Researcher: The target is a phage gp6-like head-tail connector protein from Bacillales, possibly a single domain of it. The site spans helical surfaces and the C-terminal tail.

Target sequence: MIHMTVDENIVKEFKEHVRISHDSENDSLKRKLVASYADIQEKCGSFDINKHSRGKELVFERTRYVINDALEYFDKNFISQLNSLSFELYEPSEEGASDETF

Starting minibinder, 67 residues: MYEEAAREVLSGYRRHVERIARRFDPEAAREEYRRLYAHVERMLRIFPPETAERIIREMERIVEEFL

Co-folded model of the target and the binder:
């Protein structure tokens, strides 16, 4: 349900991104990707990882930092990209809009 | 590094406030400023507390220009 799922295709895409060719850590990688996805959404807003490529890129980068035992540097190194994603994901209320079209 | 990022947040916030002011009537705009503020505030946890606090004061100042 719910959410925004990290499915096997996402795990496969991530492994290609970081050049992992074996399958022995797929469950661990999936858990790390799920944790990264939750963290990025907590900071920036909800998005569908299967449809939003900039959000997906940040999830992959955070997960790369986790794997490299460097997570404490991720926010600082990507703070501008996180800011940009946050503003991109902001959805104005439709009820209060004065109808931008005409 | 945090100071440049703070300026980027404030620049983005101002841009969105200006867009809200143009697209919403005044009463609806006030509600929309609150929603935008809550959205941006979540990301401020990335900053040191004193920096986050300063960003919040400046965000409040920016919105006041449009009330």
């Amino acid at each position: 349900m719910i959410h925004m799922t990290v499915d096997e295709n996402i795990v496969k895409e991530f492994k290609e991104h970081v050049r992992i060719s074996h399958d022995s850590e797929n469950d661990s990688l999936k858990r790390k990707l799920v944790a990264s996805y939750a963290d990025i959404q907590e900071k920036c807003g909800s998005f569908d990882i299967n449809k939003h490529s900039r959000g997906k890129e940040l999830v992959f980068e955070r997960t790369r930092y986790v794997i490299n035992d460097a997570l404490e540097y991720f926010d600082k190194n990507f703070i501008s990209q996180l800011n940009s994603l946050s503003f991109e994901l902001y959805e104005p209320s439709e009820e209060g809009a004065s109808d931008e079209t005409f | 590094m945090y100071e440049e990022a703070a300026r980027e947040v404030l620049s983005g916030y101002r841009r969105h406030v200006e867009r809200i002011a143009r697209r919403f009537d005044p009463e609806a705009a006030r509600e929309e400023y609150r929603r935008l503020y809550a959205h941006v505030e979540r990301m401020l946890r990335i900053f040191p507390p004193e920096t986050a606090e300063r960003i919040i004061r400046e965000m409040e100042r920016i919105v006041e220009e449009f009330l």

Modeller: All structures and binding outcomes here are computed, and none is measured. Each design is compared with the working design, the best so far, initially the starting sequence. Replaced residues are the binder's, and the partners they touch are the target's.

Researcher: What about His39 to Leu, Val40 to Leu, Arg45 to Ala and Phe47 to Trp? His39 hydrogen-bonds to Cys44 and Ser86, Val40 touches Phe87, Arg45 pairs with Glu42, and Phe47 meets Ile79.

Modeller: The set is predicted to be severely damaging. Nonpolar contacts persist, but the histidine's hydrogen bonds and the salt bridge vanish, which probably explains the loss.

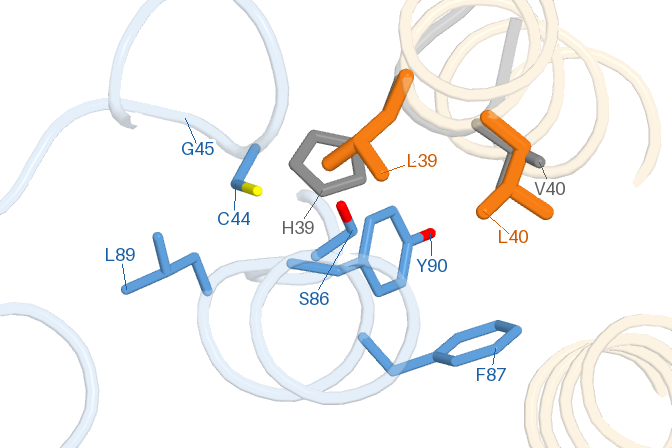
His39 to Leu and Val40 to Leu near target Ser86, Phe87 and Tyr90, with old side chains gray, new ones orange and the target blue. The close-ups each come from a single predicted structure, whose polar contacts are dashed; a bond that most other predictions lack is treated as absent in the text.

Researcher: And Leu36 to Met with His39 to Tyr? Both old residues rest against Tyr90.

Modeller: Severe damage is predicted. Met36 also reaches Phe87, and Tyr39 keeps the backbone bonds but loses the other bond to Ser86. Tyrosine may be too large here.

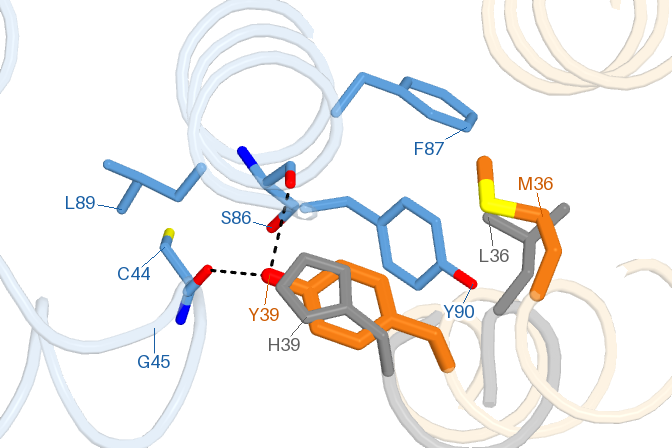
His39 to Tyr and Leu36 to Met beside target Ser86 and Tyr90.

Researcher: Asp25 to Ser and Arg42 to Glu? Asp25 has no lasting partner, while Arg42 bonds to the backbone of Gln41 and Glu42.

Modeller: This is predicted to be plainly damaging. The new glutamate cannot donate those bonds and lies near the target's Glu42, so repulsion likely contributes.

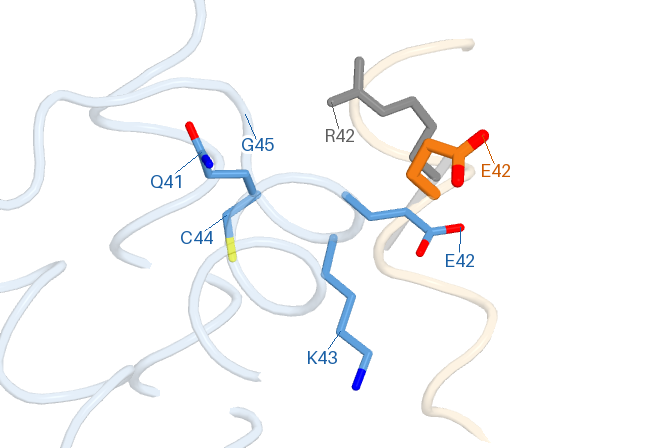
Arg42 to Glu near target Gln41 and Glu42.

Researcher: Consider His16 to Val, Arg23 to His, Glu32 to Leu and Met43 to Gln. His16 touches Phe87, Arg23 grazes Ser98 and Asp99, Glu32 hydrogen-bonds to Tyr90 and Ser93, and Met43 lies against Asn83 and Ser86.

Modeller: Together they are predicted to be severely damaging, and no reliable complex emerges. Leucine cannot supply the glutamate's side-chain bonds, though any of these replacements could contribute.

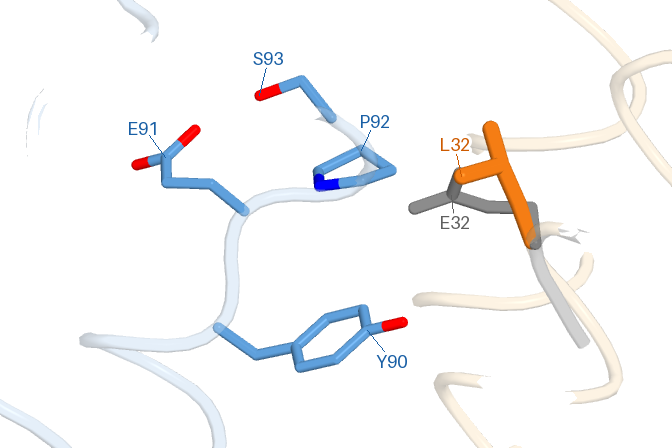
Glu32 to Leu beside target Tyr90 through Ser93.

Researcher: How does Tyr2 to Val fare with Glu32 to Ser? Tyr2 leans on Ile79, and Glu32 holds the tail.

Modeller: The predicted damage is severe, leaving the binder's placement uncertain. Serine is polar but may be too short to reach the glutamate's partners.

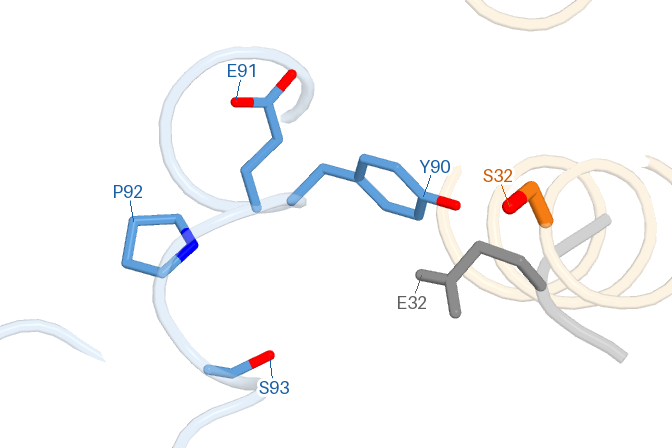
Glu32 to Ser near target Tyr90 and Ser93.

Researcher: Met1 to Phe, Glu8 to Lys, Val9 to Ala and Phe47 to Asn? The originals contact Lys76, Ser80, Asn83 and Ile79, respectively.

Modeller: That design is predicted to be severely damaging, with no dependable arrangement. Shrinking Val9 and Phe47 may strip nonpolar cover from the target helix.

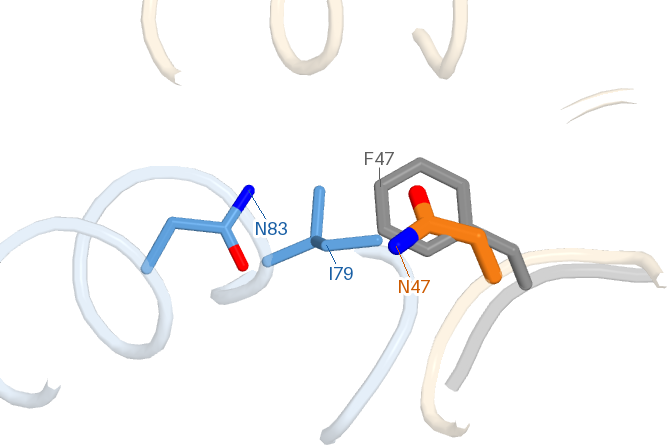
Phe47 to Asn near target Ile79 and Asn83.

Researcher: What follows from Phe24 to Tyr and Arg42 to Gln? Phe24 sits on Pro92, and Arg42 bonds to the target backbone.

Modeller: Plain damage is expected. Tyr24 bonds to the Ser93 backbone and touches Gly96, but Gln42 only brushes Glu42 and Lys43. Losing the arginine's bonds may outweigh the gain.

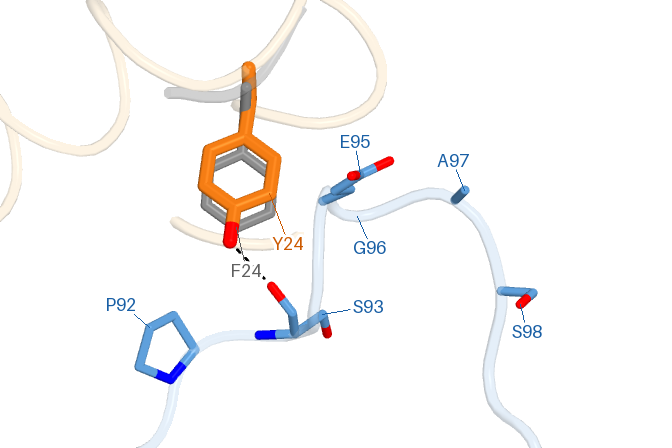
Phe24 to Tyr near target Pro92, Ser93 and Gly96.

Researcher: Take Tyr2 to Trp, Val9 to Glu, Arg23 to Asn and Met43 to Lys. Tyr2 touches Ile79, Val9 and Met43 meet Asn83, and Arg23 skims the tail.

Modeller: These are predicted to be severely damaging. Trp2 shifts to Lys76, Glu9 makes little contact, and Lys43 on the binder keeps methionine's partners. Charges at positions 9 and 43 may be costly to bury.

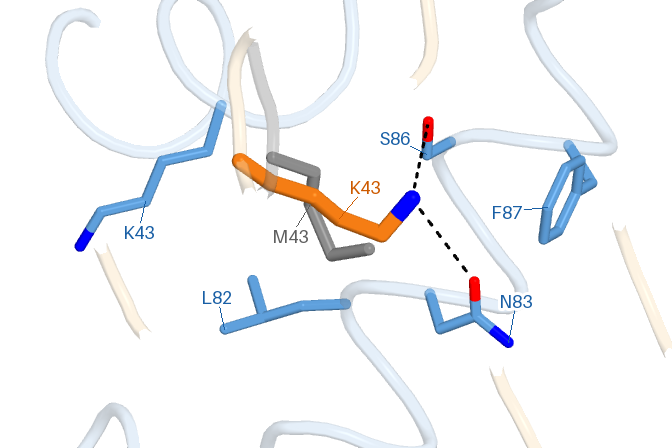
Met43 to Lys near target Asn83 and Ser86.

Researcher: Tyr13 to Arg and Arg45 to Ser? Tyr13 lies against Phe87, and Arg45 forms the Glu42 salt bridge.

Modeller: The pair is predicted to be plainly damaging. Arg13 keeps Phe87 and bonds to Ser86, but the salt bridge and Val40's contact with Phe87 disappear, both plausible costs.

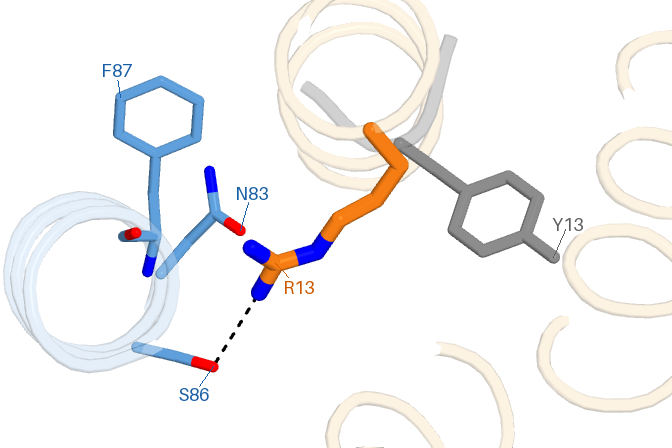
Tyr13 to Arg beside target Ser86 and Phe87.

Researcher: What of Gly12 to Glu, Arg23 to Phe, Phe24 to Met and Phe47 to His? Gly12 scarcely meets Phe87, Arg23 grazes the tail, Phe24 touches Pro92, and Phe47 touches Ile79.

Modeller: The prediction is plainly damaging. Glu12 reaches Phe87, Phe23 has no steady partner, Met24 moves to Glu94, and His47 adds a bond to Asn83. These contacts offer no clear explanation.

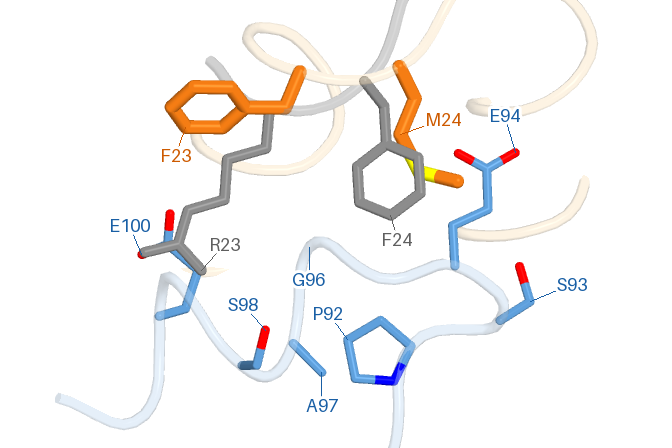
Phe24 to Met and Arg23 to Phe near target Pro92 and Glu94.

Researcher: Tyr2 to Trp, Ala5 to Leu, Arg35 to Asn and Arg45 to His? The first two touch Ile79, Arg35 bonds to the Glu91 backbone, and Arg45 pairs with Glu42.

Modeller: They are predicted to be severely damaging. Leu5 keeps Ile79, while Trp2 moves to Lys76. Both arginine interactions go, probably because the shorter side chains cannot reproduce them.

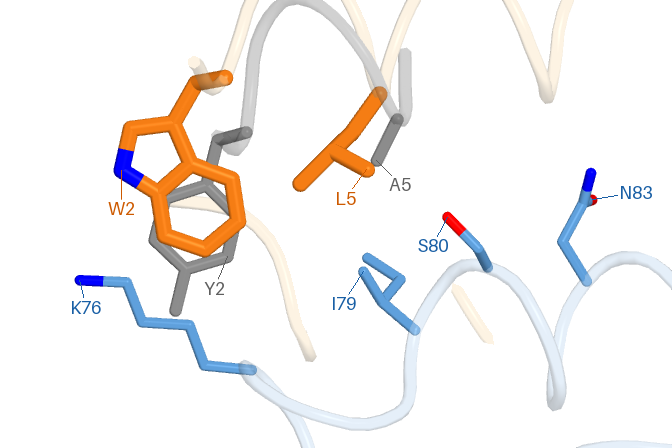
Ala5 to Leu and Tyr2 to Trp near target Lys76 and Ile79.

Researcher: And Glu32 to Phe with Arg42 to His? The originals bond to the tail and to the Gln41 and Glu42 backbone, respectively.

Modeller: Predicted damage is severe, and the complex is poorly defined. Two separate polar anchors are probably weakened at once.

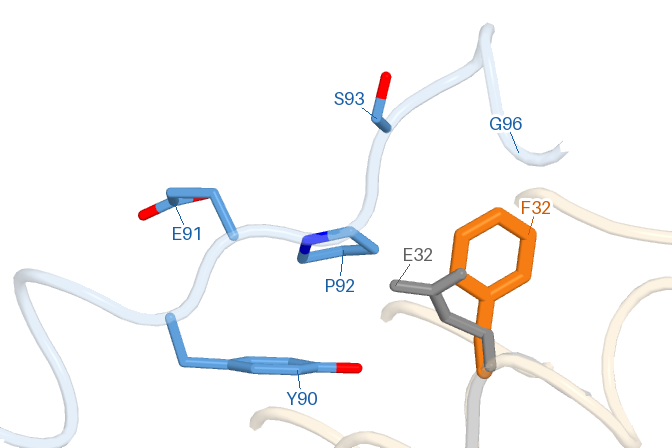
Glu32 to Phe near target Tyr90 and Pro92.

Researcher: Glu8 to Val and Glu32 to Ile? Glu8 bonds to Ser80, and Glu32 to Tyr90 and Ser93.

Modeller: This pairing is predicted to be severely damaging, with no trustworthy placement. Neither new side chain can hydrogen-bond, a likely reason.

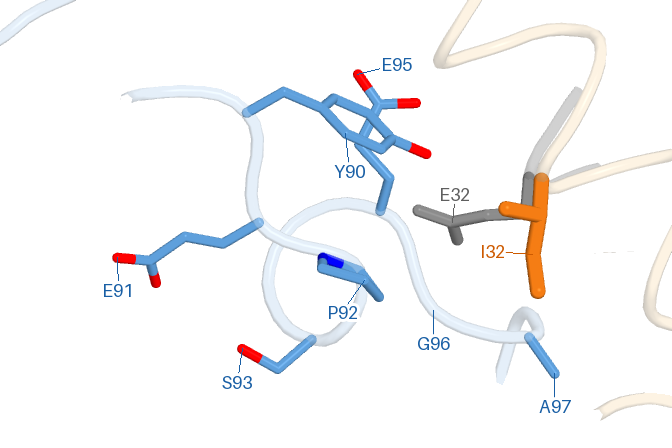
Glu32 to Ile near target Tyr90 and Ser93.

Researcher: How about Val9 to Met, Arg19 to Lys, Asp25 to Glu and Glu32 to Phe? Val9 touches Asn83, Glu32 grips the tail, and the others lack steady partners.

Modeller: Severe damage is the prediction. Met9 keeps Asn83, but Phe32 retains only a backbone bond to Tyr90, and binder Arg35 loses Glu91. The hold on the tail appears to loosen.

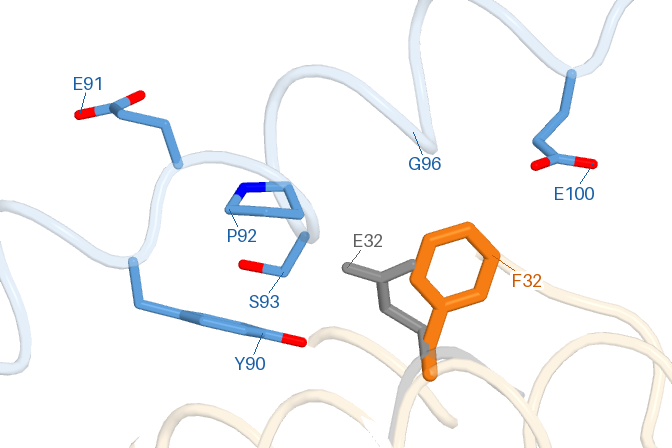
Glu32 to Phe beside target Tyr90 through Ser93.

Researcher: Gly12 to Met and Ile46 to Ala? Gly12 hardly reaches Phe87, while Ile46 contacts Lys43, Asp75, Ile79 and Leu82.

Modeller: This is predicted to be plainly advantageous, and both replacements enter the working design. Met12 and Val9 now lie against Phe87, while Ala46 keeps only Asp75. Nonpolar cover for the ring may help, as may reduced crowding at 46, but their shares are unknown.

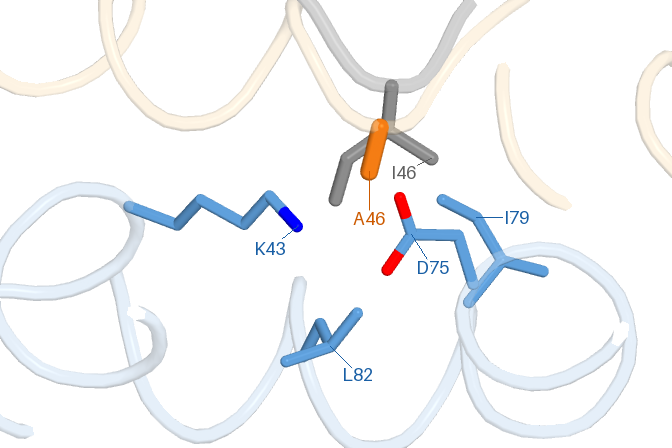
Ile46 to Ala near target Lys43, Asp75, Ile79 and Leu82.

Researcher: Glu32 to Gln and Arg35 to Lys? In the working design both originals bond to Ser93, with Glu32 also holding Tyr90 and Arg35 holding Glu91.

Modeller: Though conservative, they are predicted to be plainly damaging. Gln32 only grazes the tail, and Lys35 keeps Ser93 but loses Glu91. The carboxylate and arginine's branched donor group may both matter.

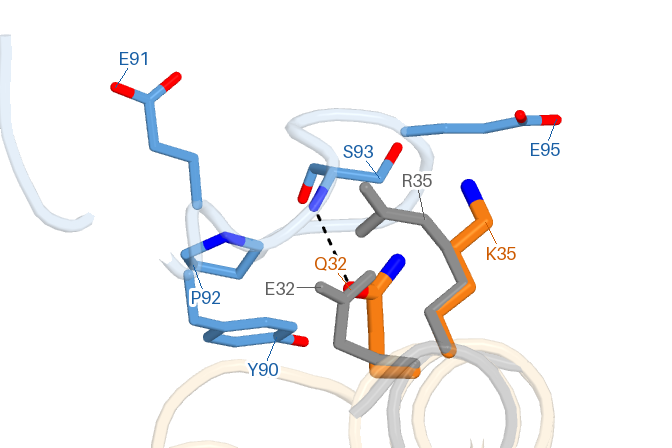
Glu32 to Gln and Arg35 to Lys near target Tyr90 through Ser93.

Researcher: Leu36 to His and His39 to Phe? Both originals touch Tyr90, and His39 bonds to Cys44 and Ser86.

Modeller: The result is predicted to be severely damaging, without a credible complex. Phenylalanine lacks histidine's ring nitrogens, suggesting that aromatic character alone is insufficient, although position 36 changes too.

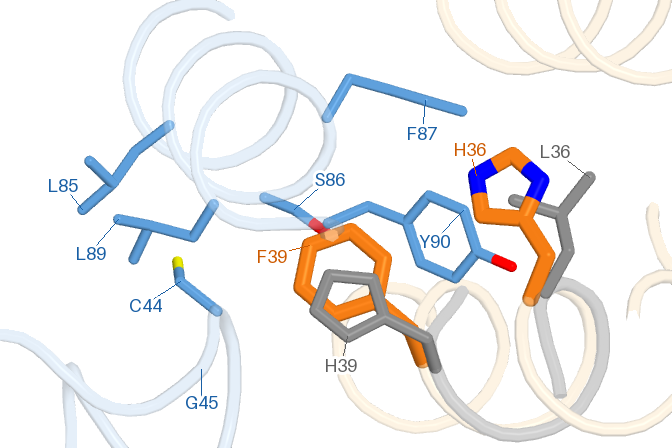
His39 to Phe and Leu36 to His, overlaid on the earlier design's pose, near target Ser86 and Tyr90.

Researcher: Ile20 to Val, Glu31 to Lys, Met43 to Val and Phe47 to Tyr? The first two lack steady partners. Met43 touches Asn83 and Ser86, and Phe47 touches Ile79 and Asn83.

Modeller: These are predicted to be plainly advantageous, and all join the working design. Val20 brushes Phe102, Val43 meets Leu82 and Ser86, and Tyr47 keeps Ile79 while bonding to Asn83. Snugger packing and that bond may help, though His47 made such a bond in a poorer design.

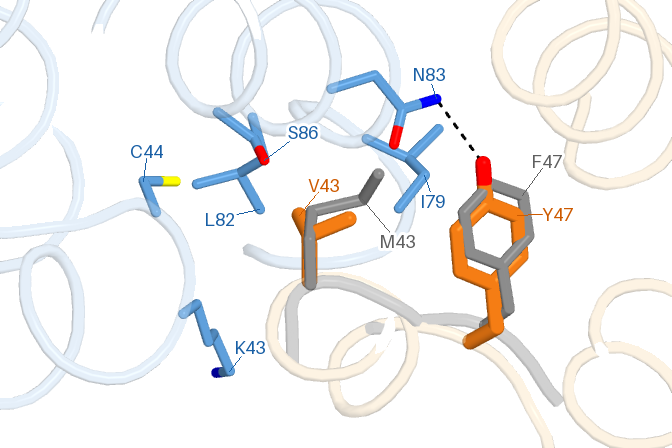
Met43 to Val and Phe47 to Tyr near target Ile79, Leu82 and Asn83.

Researcher: Which design is best overall, and what does this target want?

Modeller: That last one, which has a confidently modelled interface and carries Gly12 to Met, Ile20 to Val, Glu31 to Lys, Met43 to Val, Ile46 to Ala and Phe47 to Tyr.

Final sequence: MYEEAAREVLSMYRRHVERVARRFDPEAARKEYRRLYAHVERVLRAYPPETAERIIREMERIVEEFL

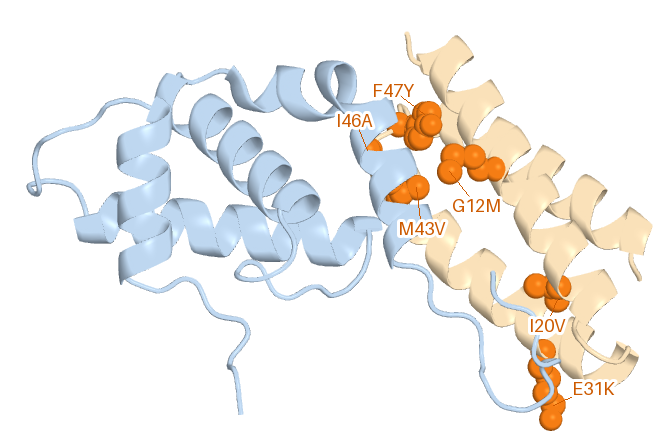
The final complex, with the target pale blue, the binder pale orange and changed side chains as orange spheres.

Modeller: The predictions favor polar anchors around a nonpolar center. On the binder, keep Glu32 and Arg35 for the tail from Tyr90 to Ser93, His39 for Cys44 and Ser86, and Arg42 and Arg45 around the target's Glu42. Cover Phe87 with nonpolar side chains at 9, 12 and 40. Favor compact ones at 43 and 46, and tyrosines at 2 and 47 against Ile79.

Avoid an acid at binder position 42, charges at 9 and 43, and replacing the anchors, even conservatively. Since replacements always come in groups, each individual preference remains an inference.